The starting design was an 80-residue, three-helix minibinder modelled against phage minor structural protein GP20 from Eubacteriales, or possibly one domain of it. All structures and binding effects here are computed estimates that experiments would have to confirm.

Target sequence: MSFSDHKITAFQHKITDLPDQPSLPANELKARFDSSPEELRQAVNGICDEASRLEARVEGIVVDTFGDTIDREMLSEELAAELDAKATQTSLNTESEAREAAVSALDTRLTEVEAQKCEIYLGSYNGNGEKNTQAIRLGYQPKAVLVANARWIGNVDNPQRMELAMPDIAAYHLVVTSTGFEVKGMLNCTNTEDSVANPYRYIVFK

Starting binder: GEEEERELEEYDKRQVEAALRLIKMLAANPLQPNGEIAAEILLNYASAAMKAFPKSPEIQRKGKEVMRILRTVMAIVAAQ

Folding the sequences together gives this model.
């Protein structure tokens, strides 16, 4: 049944079809007056029933179209392709980030290995006795230098005469430079009749 | 004075830390040339600092760690 089935094009009993002074019994005349309102009531109720059916049908279409999930058959070819491309790009971005993290971690580990390795060189110098610092040129910046006069290396009566320096840790009379190390004071004395300081000996950690 | 002794102790703390960093480098390559001589000298250096400051917990702790690592290095060298 449709909305059109409830359309009223004419009432069964028009008031204008009655004579000015009707001869009908009162009960029959009242029935004629009530007939058009009853036809309206039936048409209105029929329209309301059809509207309710339409409302339920629309709600059903909405649920069928947009239920709790959307599967791939519901998508246009263009939208489905866009979703696939975004998933592929996300996978590539994730792999790229993982690879960058792995390379960074390897670089850190390589730097740590290189920093832990050292070569050990022994050497000596004669103090020049000057008031200024005396430069000992190695041609590189050592990781560390340990310096002592000839009497103190390996068997020391005064361990504070050995001095140890690193690029970030200066000693009293010893500092690491970009090309070697510098010494002063007790580490650049000359020999005298009463004191033999030279040669000073050093251990370099390259 | 007390300020002078504190400054000397702080210096020796840095020096024991430097010695600890060096002995760890040596332990990574214990069989390299001159390694045994370097280990002996670092032992003497750390031992001297511990003897000079017997009541410094930091110098004693770090010095003992130097000694522990050194024993490992010397054991590896001796196994050659």
């Amino acid at each position: 049944m449709s909305f059109s089935d409830h359309k009223i094009t004419a009432f069964q009993h028009k008031i204008t079809d009655l004579p000015d002074q009707p001869s009908l019994p009162a009960n029959e005349l009242k029935a004629r007056f009530d007939s058009s309102p009853e036809e309206l009531r039936q048409a209105v109720n029929g329209i309301c029933d059809e509207a309710s059916r339409l409302e339920a049908r629309v709600e059903g279409i909405v649920v069928d179209t947009f239920g709790d999930t959307i599967d791939r058959e519901m998508l246009s070819e263009e939208l489905a392709a866009e979703l696939d491309a975004k998933a592929t790009q996300t996978s590539l971005n994730t792999e790229s980030e993982a690879r960058e993290a792995a390379v960074s971690a390897l670089d850190t580990r390589l730097t740590e290995v290189e920093a832990q390795k050292c070569e050990i060189y022994l050497g000596s110098y004669n103090g020049n006795g000057e008031k200024n610092t005396q430069a000992i040129r190695l041609g590189y910046q050592p990781k560390a230098v340990l310096v002592a006069n000839a009497r103190w290396i390996g068997n020391v009566d005064n361990p504070q005469r050995m001095e140890l320096a690193m690029p970030d840790i200066a000693a009293y009379h010893l500092v690491v430079t970009s090309t070697g190390f510098e010494v002063k004071g007790m580490l650049n004395c000359t020999n005298t009749e009463d004191s033999v300081a030279n040669p000073y000996r050093y251990i370099v950690f390259k | 004075g007390e300020e002078e002794e504190r400054e000397l102790e702080e210096y020796d703390k840095r020096q024991v830390e430097a010695a600890l960093r060096l002995i760890k480098m040596l332990a990574a390559n214990p069989l390299q040339p001159n390694g045994e001589i370097a280990a002996e000298i670092l032992l003497n250096y750390a031992s001297a600092a511990m003897k000079a400051f017997p009541k410094s917990p930091e110098i004693q702790r770090k010095g003992k760690e130097v000694m522990r690592i050194l024993r490992t290095v010397m054991a590896i060298v001796a196994a050659q």

Along the binder's helix 1, Leu8 and Tyr11 lay against target Tyr172, Gln15 hydrogen-bonded to the backbone of target Leu164, Ala18 and Leu22 covered target Leu164 and Met166, and Arg21 formed a salt bridge with target Asp168. The following loop brought Gln32 and Asn34 to target Ile120. Helix 2 set Ala38, Ile41, Tyr45 and Ala48 along a nonpolar target surface running from Phe205 to Pro159. Each candidate was built on the best design so far, called the parent sequence, and every swap was on the binder.

The first candidate carried Pro33→Trp, at a loop position that grazed target Ile120. For predicted binding, the swap was strongly detrimental. No reliable pose emerged. Proline restricts the backbone, so it may have held the loop in shape for its neighbours' contacts.

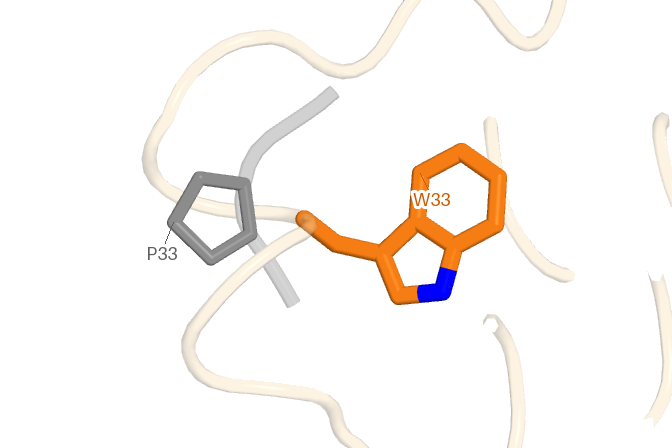
Pro33→Trp, with the old side chain gray and the new one orange; target residues, blue in these close-ups, are here too distant to be drawn. Each close-up shows one of several predicted models, with close polar atoms joined by dashes; the text follows the consensus of the predictions, so the two can differ.

Leu22→Val shortened a helix 1 side chain that rested on target Ala144, Leu164, Met166 and Phe205. The mutant was expected to bind more avidly and became the parent sequence. Val22 kept target Leu164 and Phe205, while binder Asn44 gained target Val156. A smaller hydrophobic group may have let the helices settle more comfortably.

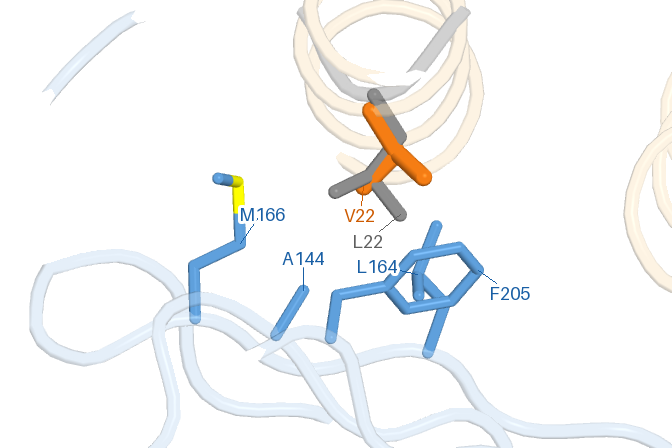
Leu22→Val with target Ala144, Leu164, Met166 and Phe205.

Gln15→Leu replaced the helix 1 amide that hydrogen-bonded to the backbone of target Leu164. Predicted binding was far down against the parent sequence, and the binder could not be placed with confidence. Leucine cannot form that bond, though a poor fit of its forked end could equally have been responsible.

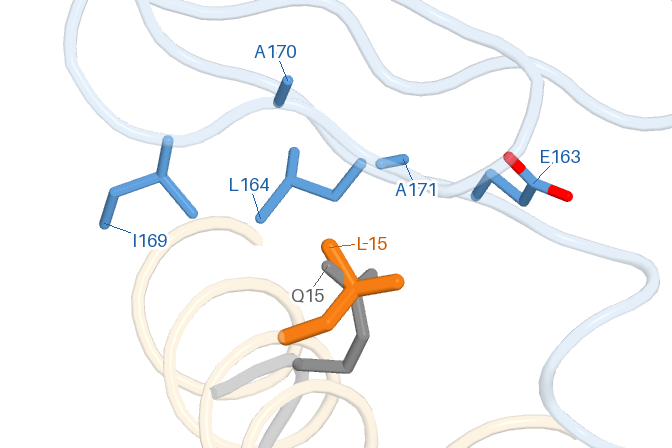
Gln15→Leu with target Glu163, Leu164, Ile169, Ala170 and Ala171.

Gln32→Leu and Pro33→Leu came together in the loop, where Gln32 hydrogen-bonded to the backbone of target Cys118 and Ile120, and Pro33 skimmed Ile120. The modelled interaction suffered badly, leaving no trustworthy pose. Lost hydrogen bonds or a looser loop could have explained it, but the two swaps could not be separated.

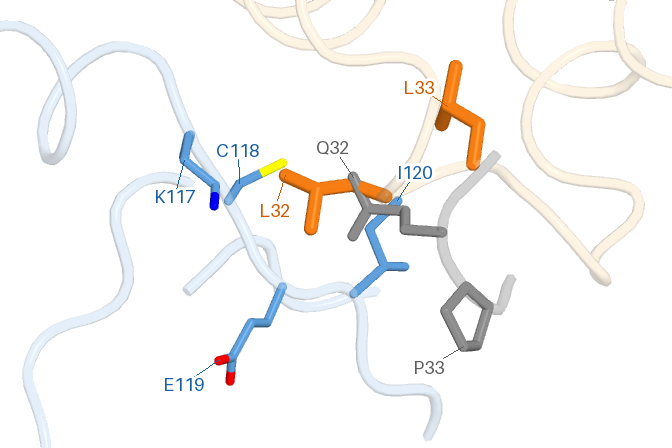
Gln32→Leu and Pro33→Leu, laid onto the parent's pose, with target Lys117, Cys118, Glu119 and Ile120.

Ala18→Lys altered a helix 1 residue nestled against target Leu164, Met166 and Ile169. Applied to the parent sequence, it was predicted to disfavor binding heavily. No dependable pose was found. A long, charged side chain probably did not suit the nonpolar space that a methyl group had occupied.

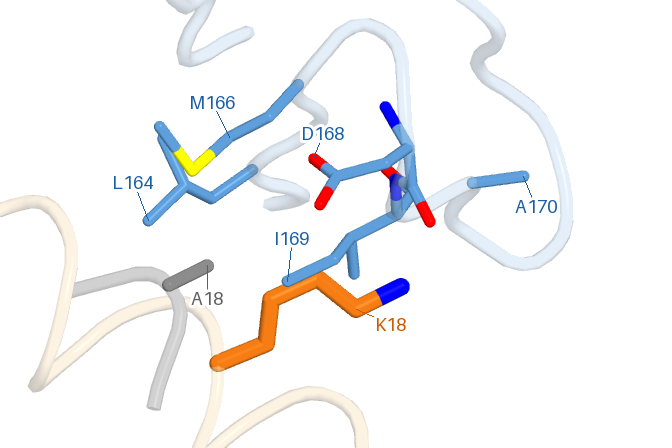
Ala18→Lys, laid onto the parent's pose, with target Leu164, Met166, Asp168 and Ile169.

Leu8→Tyr and Leu26→Met changed both ends of helix 1, where Leu8 now only brushed target Tyr172 and Leu26 lightly met target Cys118 and Ile120. The binder bearing both was predicted to stick about as well as the parent sequence, which was retained. Tyr8 leaned on target Tyr172, Met26 reached target Ile120 and Phe205, and binder Ile41 picked up target Ile153. The contacts did not explain the lack of benefit.

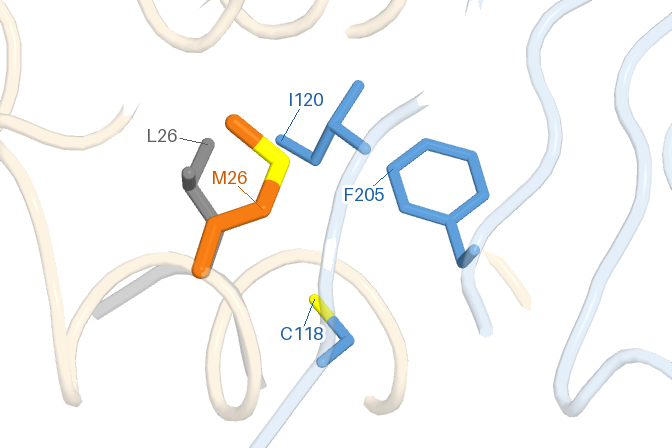
Leu26→Met with target Cys118, Ile120 and Phe205.

Asp12→Phe put a ring at a helix 1 position that scarcely reached target Gln160. As far as computed binding went, the swap was beneficial, and it was carried forward. Phe12 lay against target Pro159 and Gln160, and binder Leu8 also met Gln160. Aromatic rings pair well with proline, so phenylalanine likely covered a surface that the short, charged aspartate could not use.

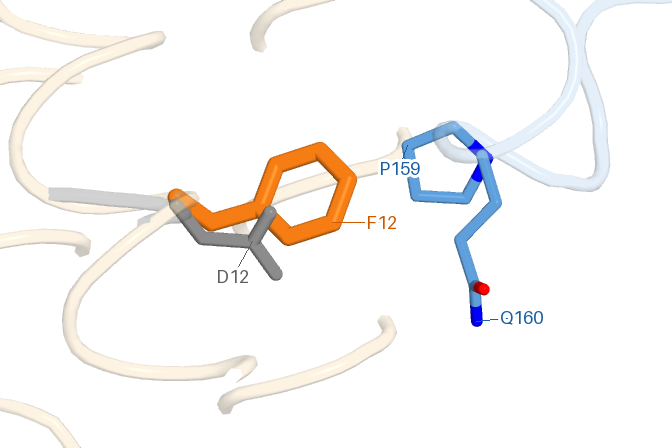
Asp12→Phe with target Pro159 and Gln160.

Gln15→Met exchanged the glutamine that touched target Leu164 and bonded to its backbone. This mutant was expected to bind less avidly than the parent sequence. Met15 contacted target Leu164 and Ala171 without the hydrogen bond, and binder Leu42 lost target Phe205. Accommodating a long nonpolar side chain here may have shifted the binder.

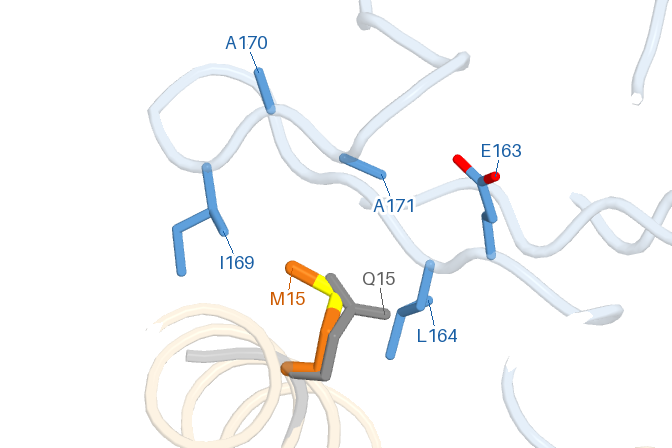
Gln15→Met with target Glu163, Leu164, Ile169, Ala170 and Ala171.

Ala52→Arg lengthened a helix 2 residue at the fringe of target Pro159. Predicted binding was essentially flat, and the parent sequence stayed. Arg52 found no lasting partner on the target and presumably pointed into solvent.

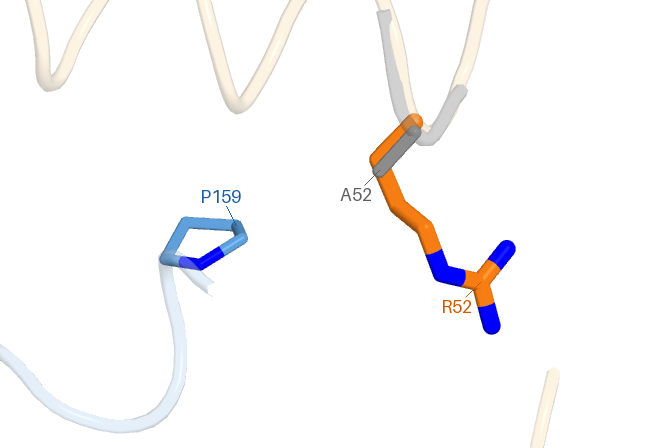
Ala52→Arg with target Pro159.

The next candidate combined Phe12→Ile with Leu42→Pro. Phe12 had covered target Pro159 and Gln160, and Leu42, in helix 2, had touched target Phe205. The computed interaction suffered severely, with no credible pose. Proline within a helix breaks backbone hydrogen bonding and was a plausible cause, but losing the ring may also have mattered.

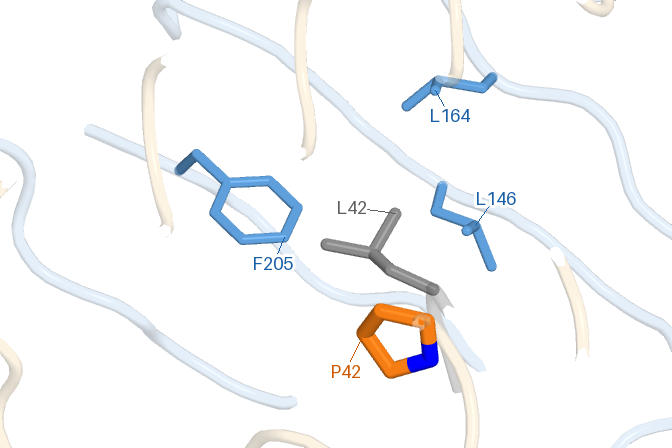
Leu42→Pro, laid onto the parent's pose, with target Leu146, Leu164 and Phe205.

Lys24→Tyr changed a helix 1 residue in only glancing contact with target Gln116. In the parent sequence, it strongly disfavored modelled binding. The binder's placement became uncertain, and so slight an original contact did not explain the loss.

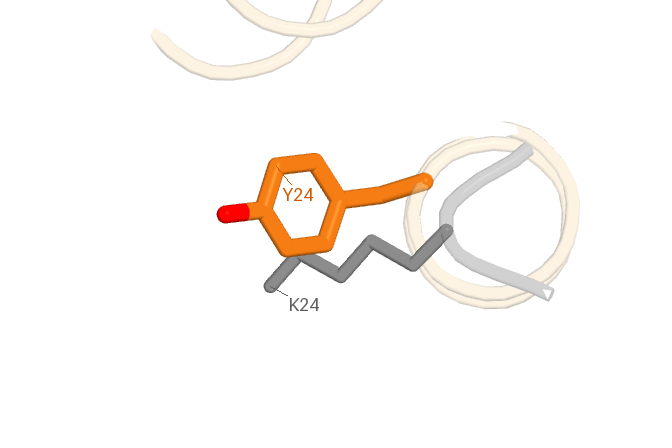
Lys24→Tyr, with no target residue near enough to be drawn.

Ala28→Arg in helix 1 was paired with Gly35→Glu in helix 2. Ala28 had just reached target Gln116 and Lys117, and Gly35 had grazed target Ile120. This binder was predicted to stick far worse than the parent sequence. Arg28 hydrogen-bonded to target Gln116, Glu35 pressed on target Ile120, and binder Ala38 gained target Ile203. However, binder Met25 lost target Gln116, and binder Gln32 lost its bond to target Cys118 and its packing against Ile120. The larger newcomers may have displaced established contacts.

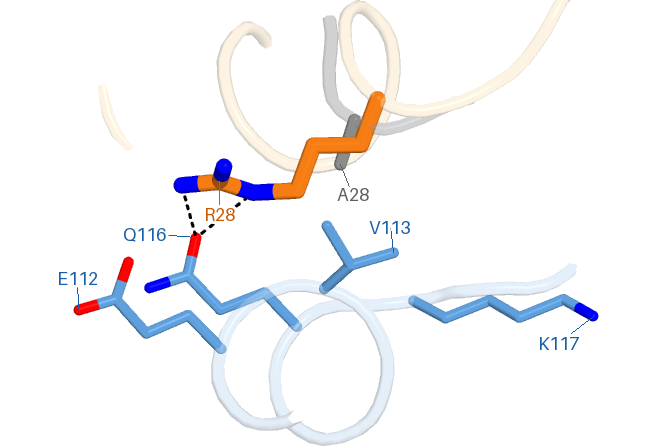
Ala28→Arg with target Glu112, Val113, Gln116 and Lys117.

Ala49→Ile came with Leu70→Ala. Ala49, in helix 2, had lightly touched target Pro159, while Leu70, in helix 3, had no persistent target contact. For predicted binding the pair was beneficial, and both entered the parent sequence. Ile49 sat against target Pro159, binder Val22 gained contact with target Leu164 and Met166, and binder Gln32 met target Glu119. Binder Asn34 lost its backbone bond to target Ile120, and binder Tyr45 left target Leu164. Better coverage of the proline was a reasonable explanation, although neither swap was tested alone.

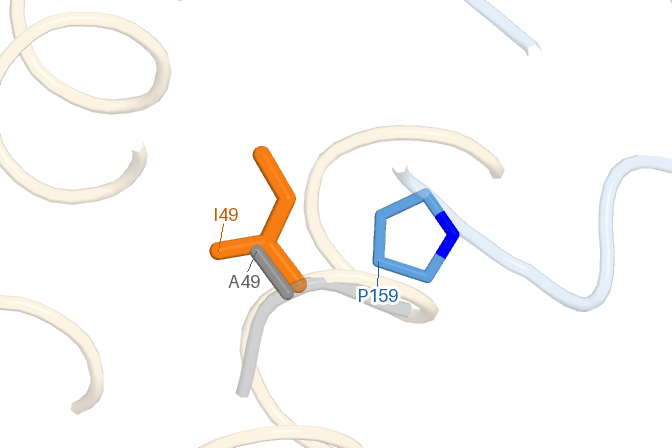
Ala49→Ile with target Pro159.

Gln15→Val and Ala52→Lys replaced, respectively, the hydrogen-bond partner of target Leu164 and a marginal neighbour of target Pro159. The double mutant was expected to bind much as the parent sequence did and was not kept. Val15 hardly reached Leu164, and binder Val22 lost it, while Lys52 met Pro159 and binder Tyr45 gained target Val156. The glutamine's bond thus seemed dispensable in this setting. Compact valine may have fitted where leucine and methionine had not, or the other changes may have compensated.

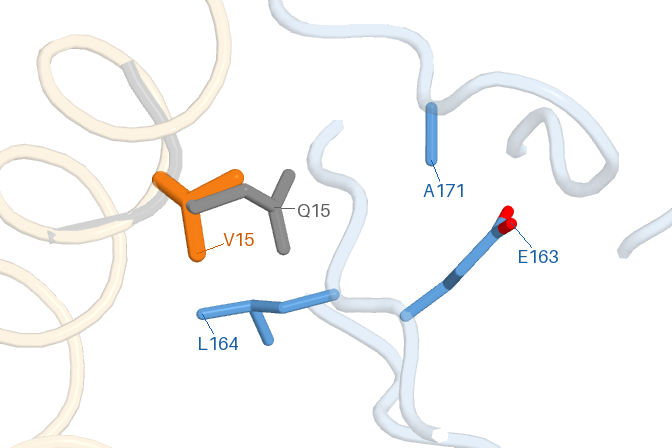
Gln15→Val with target Glu163, Leu164 and Ala171.

Gln32→Lys changed the loop residue that bonded to the backbone of target Cys118 and Ile120 and lay along Glu119 and Ile120. Computed binding was about level with the parent sequence, which stood. Lys32 rested on target Cys118 and Glu119 without those bonds, while binder Asn34 regained its bond to target Ile120. Binder Val22, Ala28 and Leu42 lost target Met166, Lys117 and Phe205, respectively. The restored bond and a positive charge near the glutamate may have offset the losses.

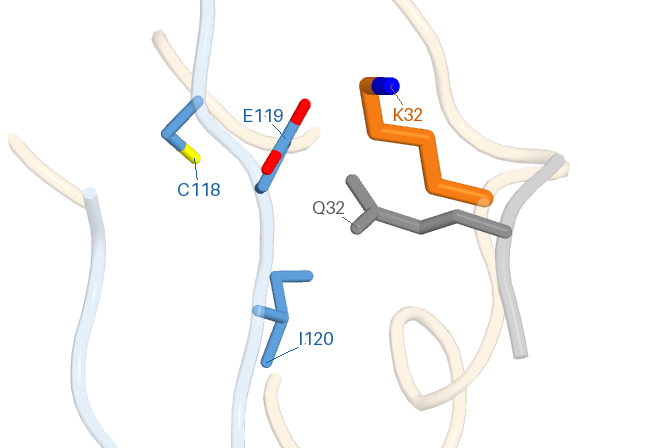
Gln32→Lys with target Cys118, Glu119 and Ile120.

Ala28→Leu enlarged a residue late in helix 1 that by now sat against target Lys117. The modelled interaction was essentially unaffected, and alanine was kept. Leu28 touched both Gln116 and Lys117 of the target, but these polar residues probably offered little reward for extra hydrophobic surface.

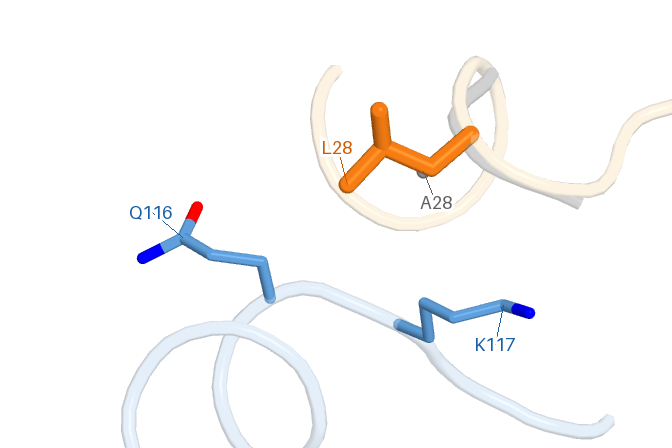
Ala28→Leu with target Gln116 and Lys117.

Ala19→Val added bulk where helix 1 skimmed target Leu164. Applied to the parent sequence, it was predicted to be roughly binding-neutral and was not adopted. Val19 engaged Leu164, but binder Gln15, Asn34 and Ile49 lost their packing against target Leu164, Ile120 and Pro159, respectively. The swap seemed only to redistribute contact.

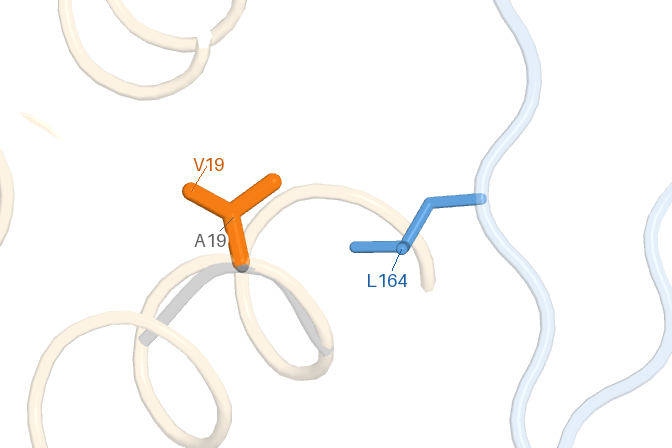
Ala19→Val with target Leu164.

Ile41→Val trimmed a helix 2 side chain lodged against target Leu146, Met162 and Ile203. The binder bearing it was expected to stick about as well as the parent sequence, so isoleucine stayed. Val41 kept those partners and added target Ile153, suggesting that either branched hydrophobic residue suited the patch.

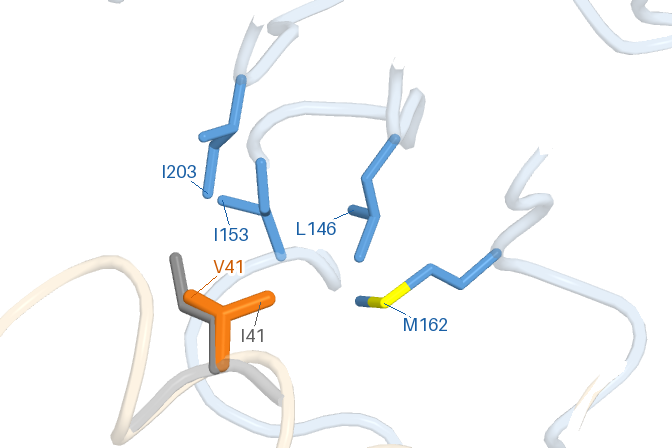
Ile41→Val with target Leu146, Ile153, Met162 and Ile203.

The best design overall was the candidate carrying Asp12→Phe, Leu22→Val, Ala49→Ile and Leu70→Ala. It ranked far above the start in predicted binding, and its interface was modelled with confidence.

Final binder: GEEEERELEEYFKRQVEAALRVIKMLAANPLQPNGEIAAEILLNYASAIMKAFPKSPEIQRKGKEVMRIARTVMAIVAAQ

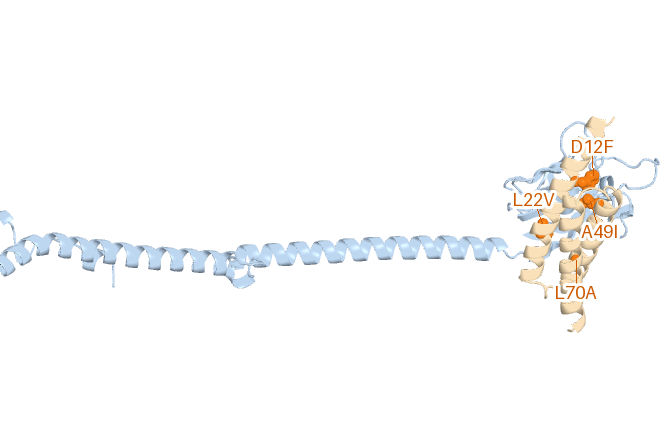
The whole final complex, with the target pale blue, the binder pale orange and the side chains that differ from the start as orange spheres.

Taken together, the predictions favored a binder that covered the target's nonpolar face with modestly sized side chains: Ala18 and Val22 over target Leu164 and Met166, Ala38 and Leu42 at target Phe205, and isoleucine or valine at binder position 41 against target Leu146 and Ile203. Around target Pro159 they favored larger groups, with Phe12 and Ile49 (tested only alongside Ala70) joining binder Tyr45. Polar contacts bordered this surface, from binder Arg21 to target Asp168 and from binder Gln15, Gln32 and Tyr45 to the target backbone. Lysine was tolerated at position 32, as was valine at 15 when accompanied by Lys52.

The predictions argued against lysine at binder position 18, leucine or methionine at 15, tyrosine at 24, and bulky replacements for Pro33. They also disfavored the pairs Ile12 with Pro42 and Arg28 with Glu35. Extra bulk at binder positions 8, 19, 26, 28 and 52 brought no predicted gain, even where it made new contacts.